The target was the bacterial transcriptional regulator BlaI.

Target sequence: MFSPLEAEVMRVIWRKGSATVREVWLALRDDGKRLAYTTVMTVMVRLHEKGLLRRVKEGKGYRYFPTQPHETLLRRFAMAVVDRLVAVFGEPAVSYLAEIVAERRRR

Starting nanobody, numbered sequentially along the chain: QVQLQESGGGLVQAGGSLRLSCAASGNISSIFAMGWYRQAPGKEREFVAGINRDKTSYADSVKGRFTISRDNAKNTVYLQMNSLKPEDTAVYYCAAYDYVRNYEYWGQGTQVTVSS

Structure prediction before any mutation:
């Protein structure tokens, strides 16, 4: 699962196609998030270590790329959530999720 | 098994233009991203431009001068290089990233030489 900041960083990178730490940092500032540069760098290194970003050298730093299409990763996370709920609550969890999703779509 | 074939390199005067092509063949269904890198003699290979789905990225040194595009029907990626400078002289390599295998395929390279 993504932390809130990890999710925002991934969204920036999917939106841009690739990004350096500076490009992400500036994009987050434009979105109203004033974070330390080193905080953004730490999150991007962590995402790389998790296999969610790949990187190539660019100047003194790196350019980061997603390792997967956005929809592929989203599907994997959705399946993991479903699997965990089933593991804890059994198959009725699937019915409740379907009901909740249907309700949200009608609104 | 993915094969990449670059073409379009050559000799051009400063200020001129070239269009590079990279045709991908083989087992390409999980190729997520394609791009161009370049290597000048005695230097490290560097990123030039990339495309994943509909999103494009450029190195700062080529922004506004180079354009990457893709023809999905031909499984071919293009690099339009305008306003060429002597410092653009390098071997240009096509690369393709397979997100299922977590693997990057490389072409053999095409020489671009920009004379002053």
């Amino acid at each position: 699962m993504f932390s809130p900041l990890e999710a925002e960083v991934m969204r920036v990178i999917w939106r841009k196609g690739s990004a350096t730490v500076r490009e992400v940092w500036l994009a987050l500032r434009d979105d109203g998030k004033r974070l330390a540069y080193t905080t953004v760098m730490t999150v991007m290194v962590r995402l790389h270590e998790k296999g969610l970003l790949r990187r190539v050298k660019e100047g003194k730093g790196y350019r980061y790329f997603p390792t997967q299409p956005h929809e592929t990763l989203l599907r994997r996370f959705a399946m993991a959530v479903v699997d965990r709920l089933v593991a804890v609550f059994g198959e009725p969890a699937v019915s409740y999720l379907a009901e909740i999703v249907a309700e949200r779509r009608r609104r | 098994q993915v094969q990449l074939q670059e073409s379009g390199g050559g000799l051009v005067q400063a200020g001129g233009s070239l269009r590079l092509s990279c045709a991908a063949s083989g087992n390409i269904s999980s190729i997520f991203a394609m791009g161009w890198y370049r290597q000048a003699p005695g230097k490290e290979r560097e990123f030039v431009a990339g495309i994943n789905r509909d999103k494009t990225s450029y190195a700062d040194s080529v922004k506004g001068r180079f354009t990457i595009s893709r023809d999905n029907a031909k499984n071919t990626v293009y690099l339009q290089m305008n306003s060429l400078k002597p410092e653009d002289t390098a071997v240009y390599y096509c690369a393709a990233y397979d997100y299922v295998r977590n693997y990057e395929y490389w072409g053999q390279g095409t020489q671009v030489t920009v004379s002053s």

All structures and binding changes were computed rather than measured, with each change reflecting how a structure prediction model rated the variant's interface.

## Design 1: position 97

Mutating the binder's Tyr97 to Glu sharply decreased predicted affinity. This CDR3 tyrosine had rested against BlaI's Arg54 and Thr67, and the variant could not be placed with confidence. Although glutamate might have paired with the arginine, the site probably needed the broad surface of a ring.

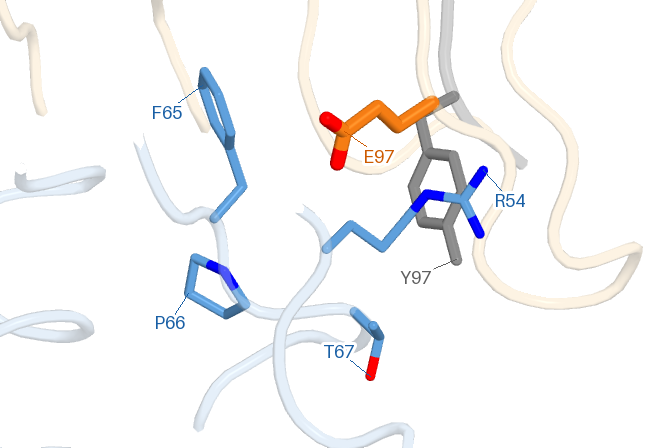
Tyr97 to Glu near BlaI's Arg54 and Thr67, with the old side chain gray, the new one orange and target residues blue. Here and below, any dashes link polar atoms that lie close in one sampled model; some don't hold up in repeat predictions, and the text doesn't count them.

## Design 2: positions 55 and 57

Lys55 to Asn and Ser57 to Thr, both in CDR2, were together predicted to be very harmful. The lysine had lain against BlaI's Arg15 and Gly17, while the serine had hydrogen-bonded to BlaI's Ser18, including its backbone. No reliable complex emerged, and the two effects could not be separated.

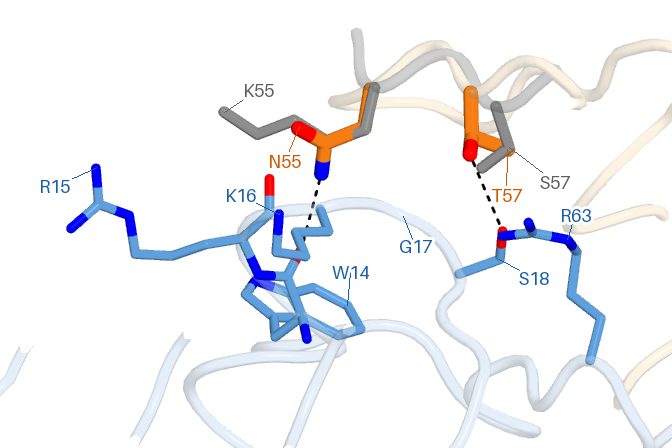
Lys55 to Asn and Ser57 to Thr beside BlaI's Arg15, Gly17 and Ser18.

## Design 3: positions 52 and 59

With Asn52 to Gln and Ala59 to Val in CDR2, predicted affinity increased. The longer amide kept the hydrogen bond to BlaI's Gly17 backbone and also reached its Pro66. Valine met the target's Glu58, where alanine had made no stable contact. The binder's Lys55 gained a hydrogen bond to the target's Arg15 backbone, though Ser57 lost its backbone bond. Extra reach at either position may have helped, and this design became the parent sequence.

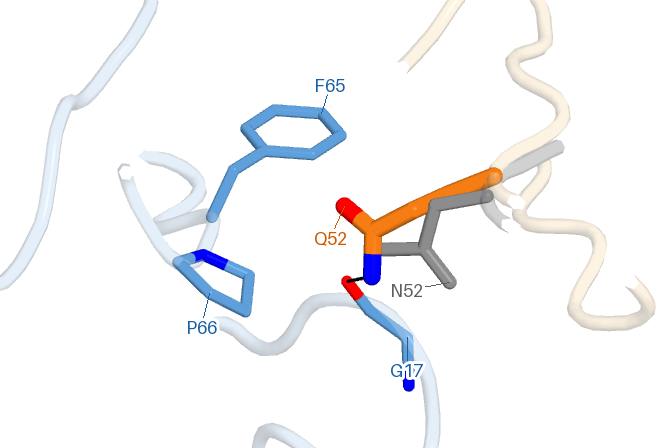
Asn52 to Gln with BlaI's Gly17, Phe65 and Pro66.

## Design 4: positions 32 and 59

Combining Phe32 to His with Val59 to Asn caused a large drop in predicted affinity. Phe32, in CDR1, had covered the BlaI stretch from Pro66 to Pro69, and Val59 had touched the target's Glu58. Both replacements were more polar, which may explain why no dependable binding pose was found.

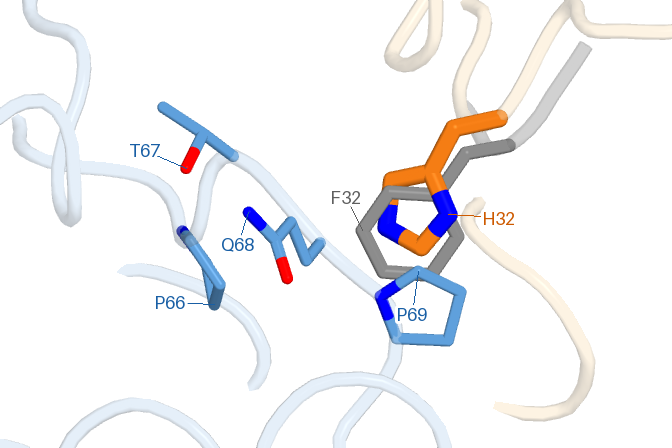
Phe32 to His against BlaI's Pro66 through Pro69.

## Design 5: positions 53 and 55

The CDR2 mutations Arg53 to Tyr and Lys55 to Glu were predicted to be severely harmful. Arg53 had formed a salt bridge with BlaI's Glu71 and leaned on its Pro69, while Lys55 had engaged the target's Arg15 backbone and Gly17. The variant's placement was uncertain, but tyrosine could not have supplied the charge for that bridge.

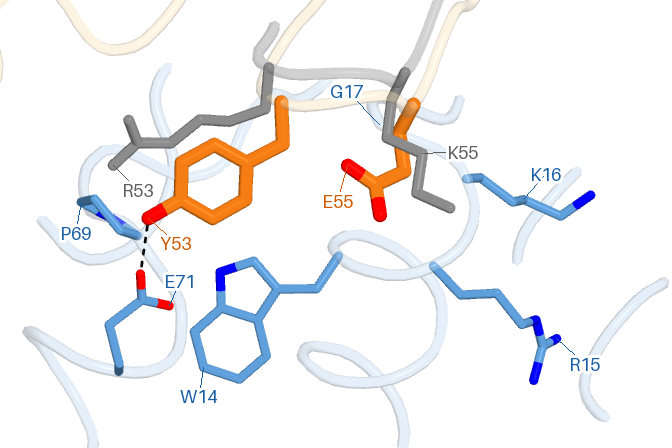
Arg53 to Tyr and Lys55 to Glu near BlaI's Arg15, Gly17, Pro69 and Glu71.

## Design 6: positions 53 and 97

Predicted affinity fell steeply with Arg53 to Phe and Tyr97 to Ile. The pair removed both the charge facing BlaI's Glu71 and the tyrosine that had packed against its Arg54 and hydrogen-bonded to its Thr67 backbone. Neither hydrophobic side chain could make those polar interactions, and the modelled pose was unreliable.

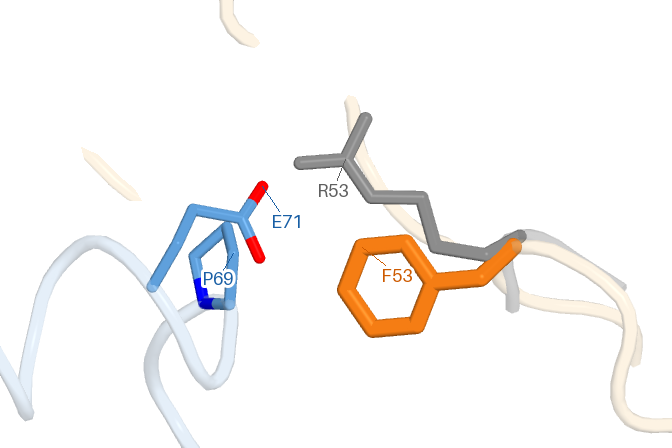
Arg53 to Phe near BlaI's Pro69 and Glu71, with the variant overlaid on the earlier design's pose.

## Design 7: position 32

Phe32 to Tyr was predicted to be harmful. The ring still touched BlaI's Gln68 and Pro69 but no longer its Pro66 or Thr67. The binder's Gln52 also lost the target's Pro66, and Lys55 lost its backbone hydrogen bond. The site seemed to accommodate even an added hydroxyl poorly.

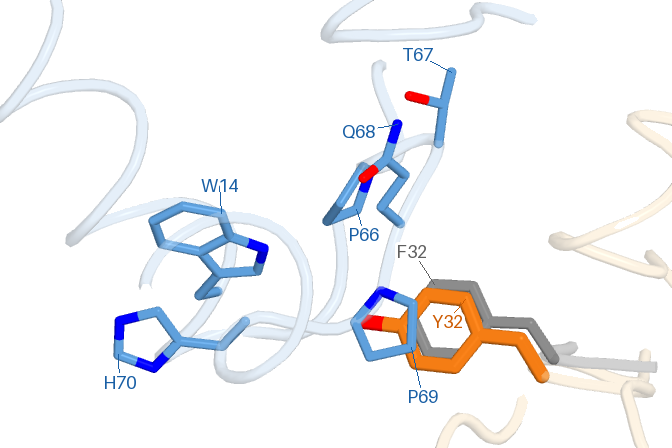
Phe32 to Tyr with BlaI's Trp14 and Pro66 through His70.

## Design 8: position 53

On its own, Arg53 to Tyr decreased predicted affinity. Tyrosine preserved the contact with BlaI's Pro69 but gave up the salt bridge to its Glu71, suggesting that the charge mattered. A bridge between the binder's Glu104 and the target's Arg54 also disappeared. The decrease was smaller than in design 5, so Lys55 to Glu had apparently added to the loss there.

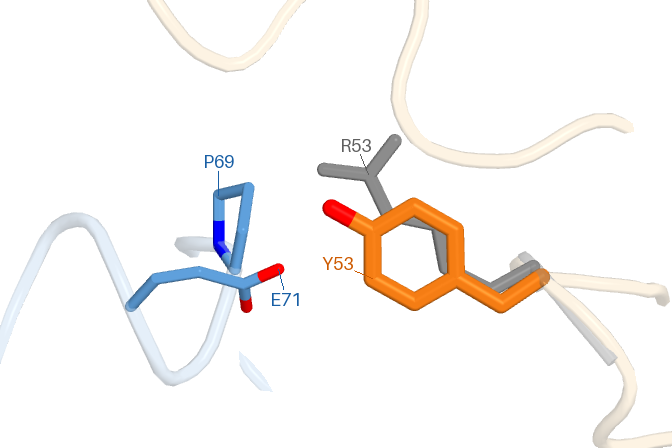
Arg53 to Tyr facing BlaI's Pro69 and Glu71.

## Design 9: position 58

Mutating Tyr58 to Arg in CDR2 lowered predicted affinity. Both residues only grazed BlaI's Arg63, so direct contacts did not explain the result. Elsewhere, the binder's Glu104 again lost its salt bridge to the target's Arg54.

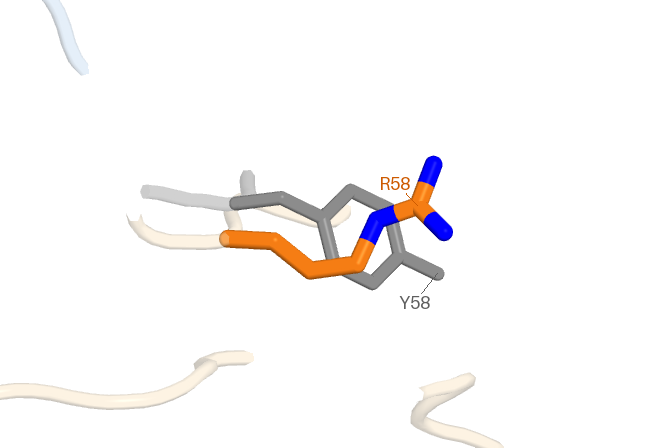
Tyr58 to Arg, with no target residue close enough to be drawn.

## Design 10: position 57

Ser57 to Arg was predicted to be highly harmful. The small serine had hydrogen-bonded to BlaI's Ser18, whereas the arginine variant had no convincing pose. A long, charged side chain probably fitted badly so close to the target's surface.

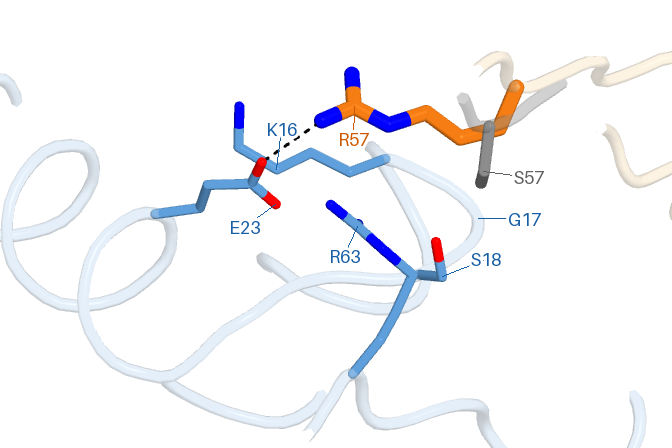
Ser57 to Arg among BlaI's Gly17, Ser18, Glu23 and Arg63.

## Design 11: positions 32 and 99

A large decrease in predicted affinity followed Phe32 to Arg with Tyr99 to Lys. The two rings, from CDR1 and CDR3, had shared BlaI's Gln68 and Pro69, with Phe32 extending to its Pro66 and Thr67. The variant could not be confidently positioned. Flexible, charged chains were likely poor substitutes, since proline packs well against aromatic faces.

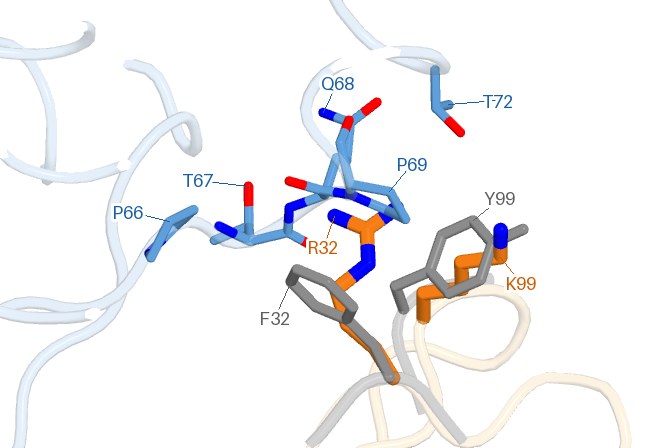
Phe32 to Arg and Tyr99 to Lys near BlaI's Pro66 through Pro69 and Thr72, with the variant overlaid on the earlier design's pose.

## Design 12: positions 33 and 55

Together, Ala33 to Trp and Lys55 to Tyr greatly reduced predicted affinity. Ala33, in CDR1, had only brushed BlaI's Arg54, while Lys55 had contacted its Arg15 backbone and Gly17. Either bulky ring may have crowded the interface, but there was no trustworthy pose to show which.

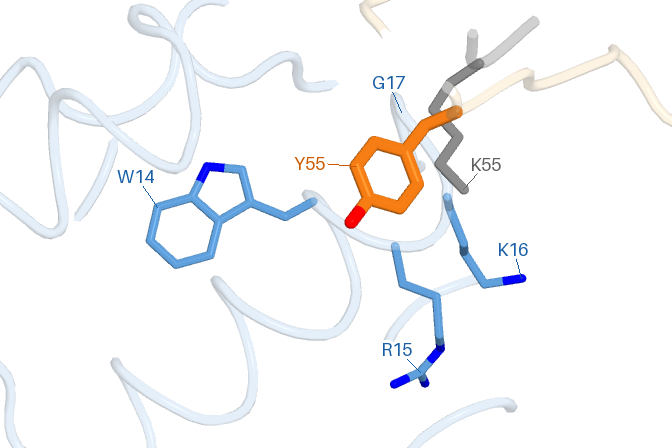
Lys55 to Tyr beside BlaI's Trp14 through Gly17.

## Design 13: position 33

Ala33 to Gln was predicted to be helpful. Where alanine had scarcely reached the target, glutamine hydrogen-bonded to BlaI's Arg54 and Pro66 backbone and packed against its Phe65. A slender side chain that both donates and accepts hydrogen bonds appeared to suit this space, even though the binder's Gln52 lost its hydrogen bond and Phe32 lost contact with the target's Thr67. The mutation joined the parent sequence.

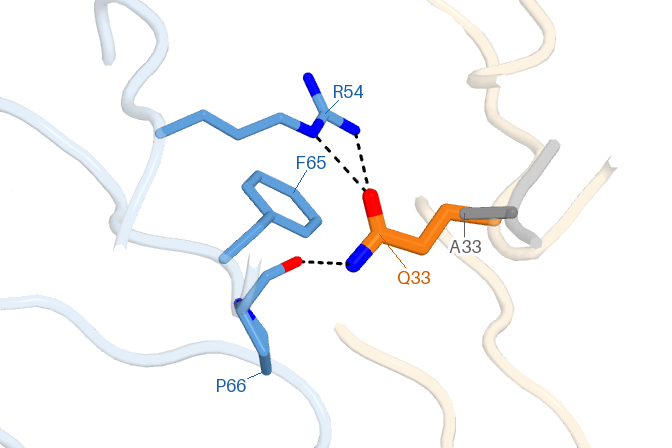
Ala33 to Gln with BlaI's Arg54, Phe65 and Pro66.

## Design 14: positions 55 and 97

Predicted affinity increased with Lys55 to Gly and Tyr97 to Trp. Lysine had by now been resting on BlaI's Lys16 and Gly17, whereas glycine made only glancing contact. Tryptophan kept the packing against the target's Arg54 and hydrogen-bonded to its Thr67 backbone. The binder's Gln52 bonded to BlaI's Trp14 backbone, and Phe32 regained its lost contact. The larger ring, a more flexible CDR2 or both may have been responsible, and both mutations were carried forward.

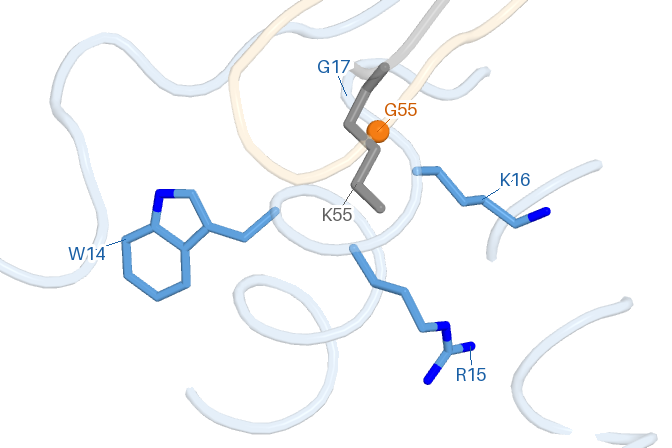
Lys55 to Gly beside BlaI's Trp14 through Gly17.

## Design 15: positions 32 and 99

Phe32 to Met with Tyr99 to Val was predicted to be very harmful. Methionine lost BlaI's Pro66, and valine barely reached its Thr67, whereas tyrosine had covered its Pro69 and Thr72. The binder shifted, forming new contacts but breaking the salt bridge from its framework Lys63 to the target's Glu23. Hydrophobicity alone seemed unable to replace this pair of rings.

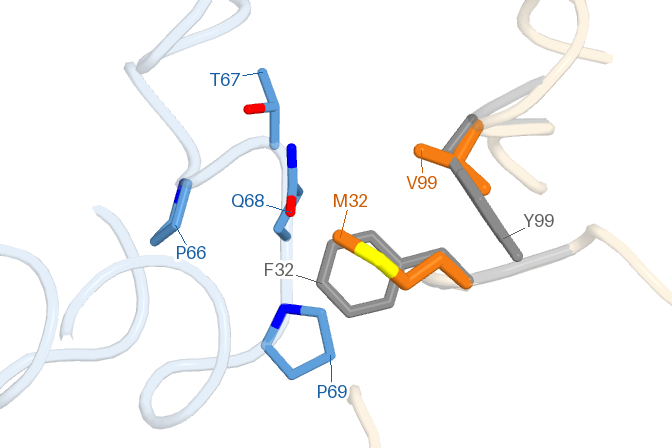
Phe32 to Met and Tyr99 to Val near BlaI's Pro66 through Pro69, with the old binder overlaid on the new pose.

## Design 16: position 99

Tyr99 to Trp was predicted to be harmless, leaving affinity about unchanged. Tryptophan retained the contacts with BlaI's Pro69 and Thr72 and added its Gln68. Either large ring appeared adequate, and the parent sequence kept tyrosine.

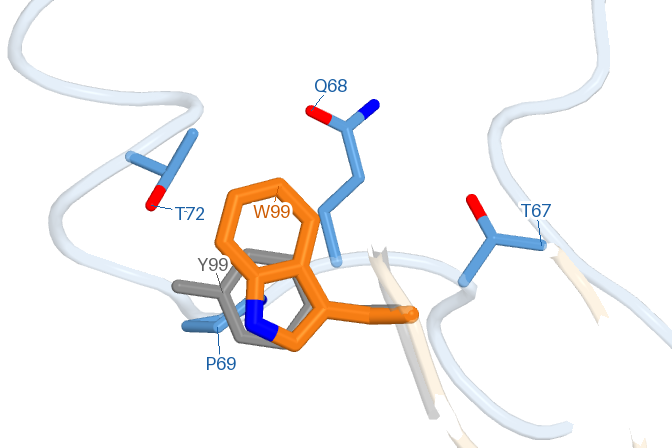
Tyr99 to Trp against BlaI's Gln68, Pro69 and Thr72.

## Design 17: positions 57 and 59

Ser57 to Thr, paired with the reversion of Val59 to Ala, decreased predicted affinity. Threonine still touched BlaI's Ser18 but lacked the hydrogen bond, perhaps because its methyl group turned the hydroxyl away. Alanine lost valine's light contacts with the target's Glu58 and Arg63, and the binder's Lys63 lost its salt bridge. Either mutation could have contributed.

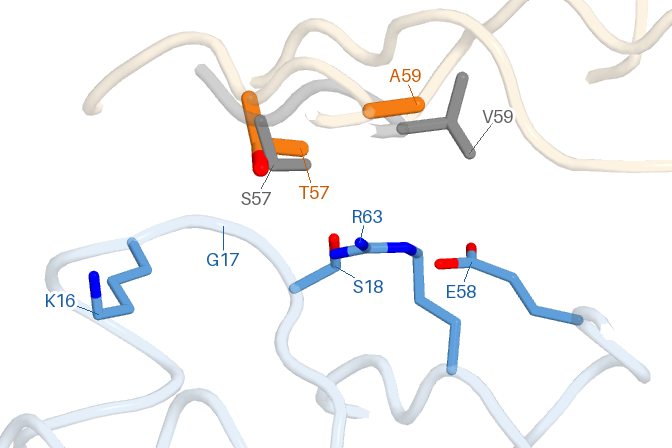
Ser57 to Thr and Val59 to Ala near BlaI's Ser18, Glu58 and Arg63.

## Design 18: positions 58 and 99

The combination of Tyr58 to Lys and Tyr99 to His was predicted to be harmful. The backbone of Tyr58 had hydrogen-bonded to BlaI's Arg63, but lysine made no lasting contact. Histidine gained hydrogen bonds to the target's Gln68 while losing its Thr72. These apparently did not offset the losses, which included the bridge from the binder's Arg53 to BlaI's Glu71.

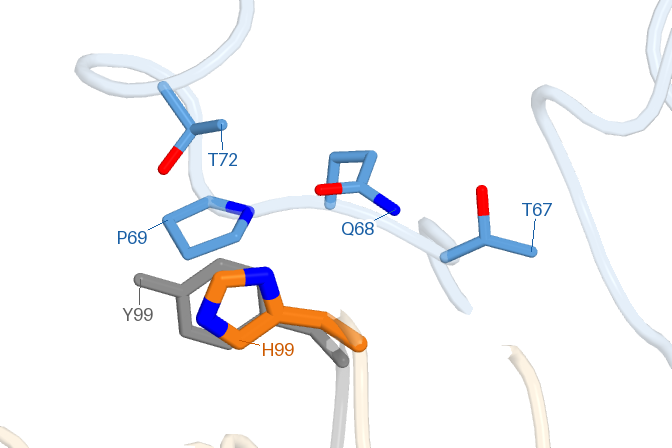
Tyr99 to His with BlaI's Gln68, Pro69 and Thr72.

## Design 19: position 57

Mutating Ser57 to Tyr sharply lowered predicted affinity. The ring spread over BlaI's Lys16, Gly17 and Ser18 but lost serine's hydrogen bond. The binder's Gln52 and Lys63 also lost their polar contacts, suggesting that the added bulk disturbed the surrounding fit.

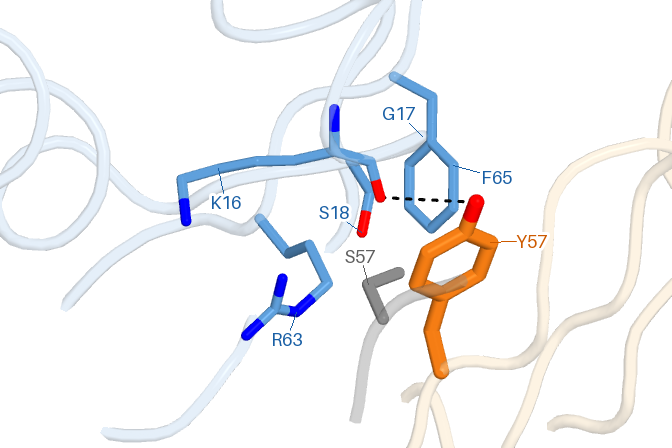
Ser57 to Tyr against BlaI's Lys16, Gly17 and Ser18.

## The final sequence and the target's preferences

Design 14 was the best overall, carrying Ala33 to Gln, Asn52 to Gln, Lys55 to Gly, Ala59 to Val and Tyr97 to Trp. Its predicted affinity was far above that of the starting nanobody, although the modelled interface was only moderately confident.

Final sequence: QVQLQESGGGLVQAGGSLRLSCAASGNISSIFQMGWYRQAPGKEREFVAGIQRDGTSYVDSVKGRFTISRDNAKNTVYLQMNSLKPEDTAVYYCAAWDYVRNYEYWGQGTQVTVSS

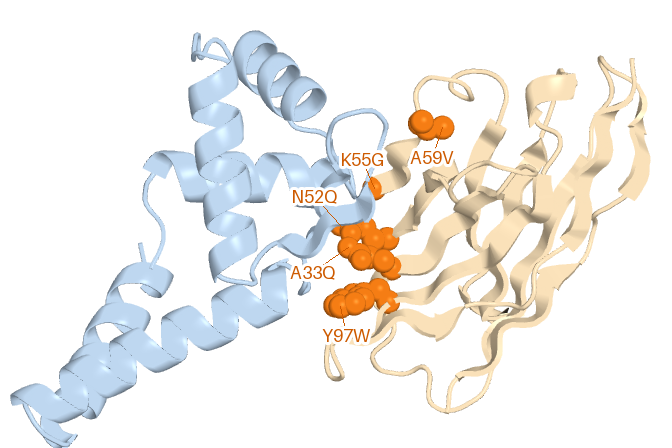
The whole final complex, with BlaI pale blue, the binder pale orange and side chains that differ from the start as orange spheres.

The predictions favored aromatic binder residues along BlaI's Pro66 to Thr72 segment and Arg54: Phe at position 32, Tyr or Trp at 99, and Trp at 97. They also favored well-placed polar groups, with Gln33 reaching the target's Arg54 and Pro66 backbone, Arg53 pairing with its Glu71, and a small Ser57 bonding to its Ser18. The binder's Gln52, Gly55, Val59 and Trp97 were supported only as members of pairs. Its unmutated Tyr37, Phe47, Lys63 and Glu104 supplied further packing and salt bridges.

Among binder mutations, the predictions argued against a hydroxyl on the ring at 32, loss of positive charge at 53, bulk at 57 and a basic residue at 58. Every design that put a non-aromatic side chain at 32, 97 or 99 was predicted to bind far more weakly, though most of these carried a second mutation.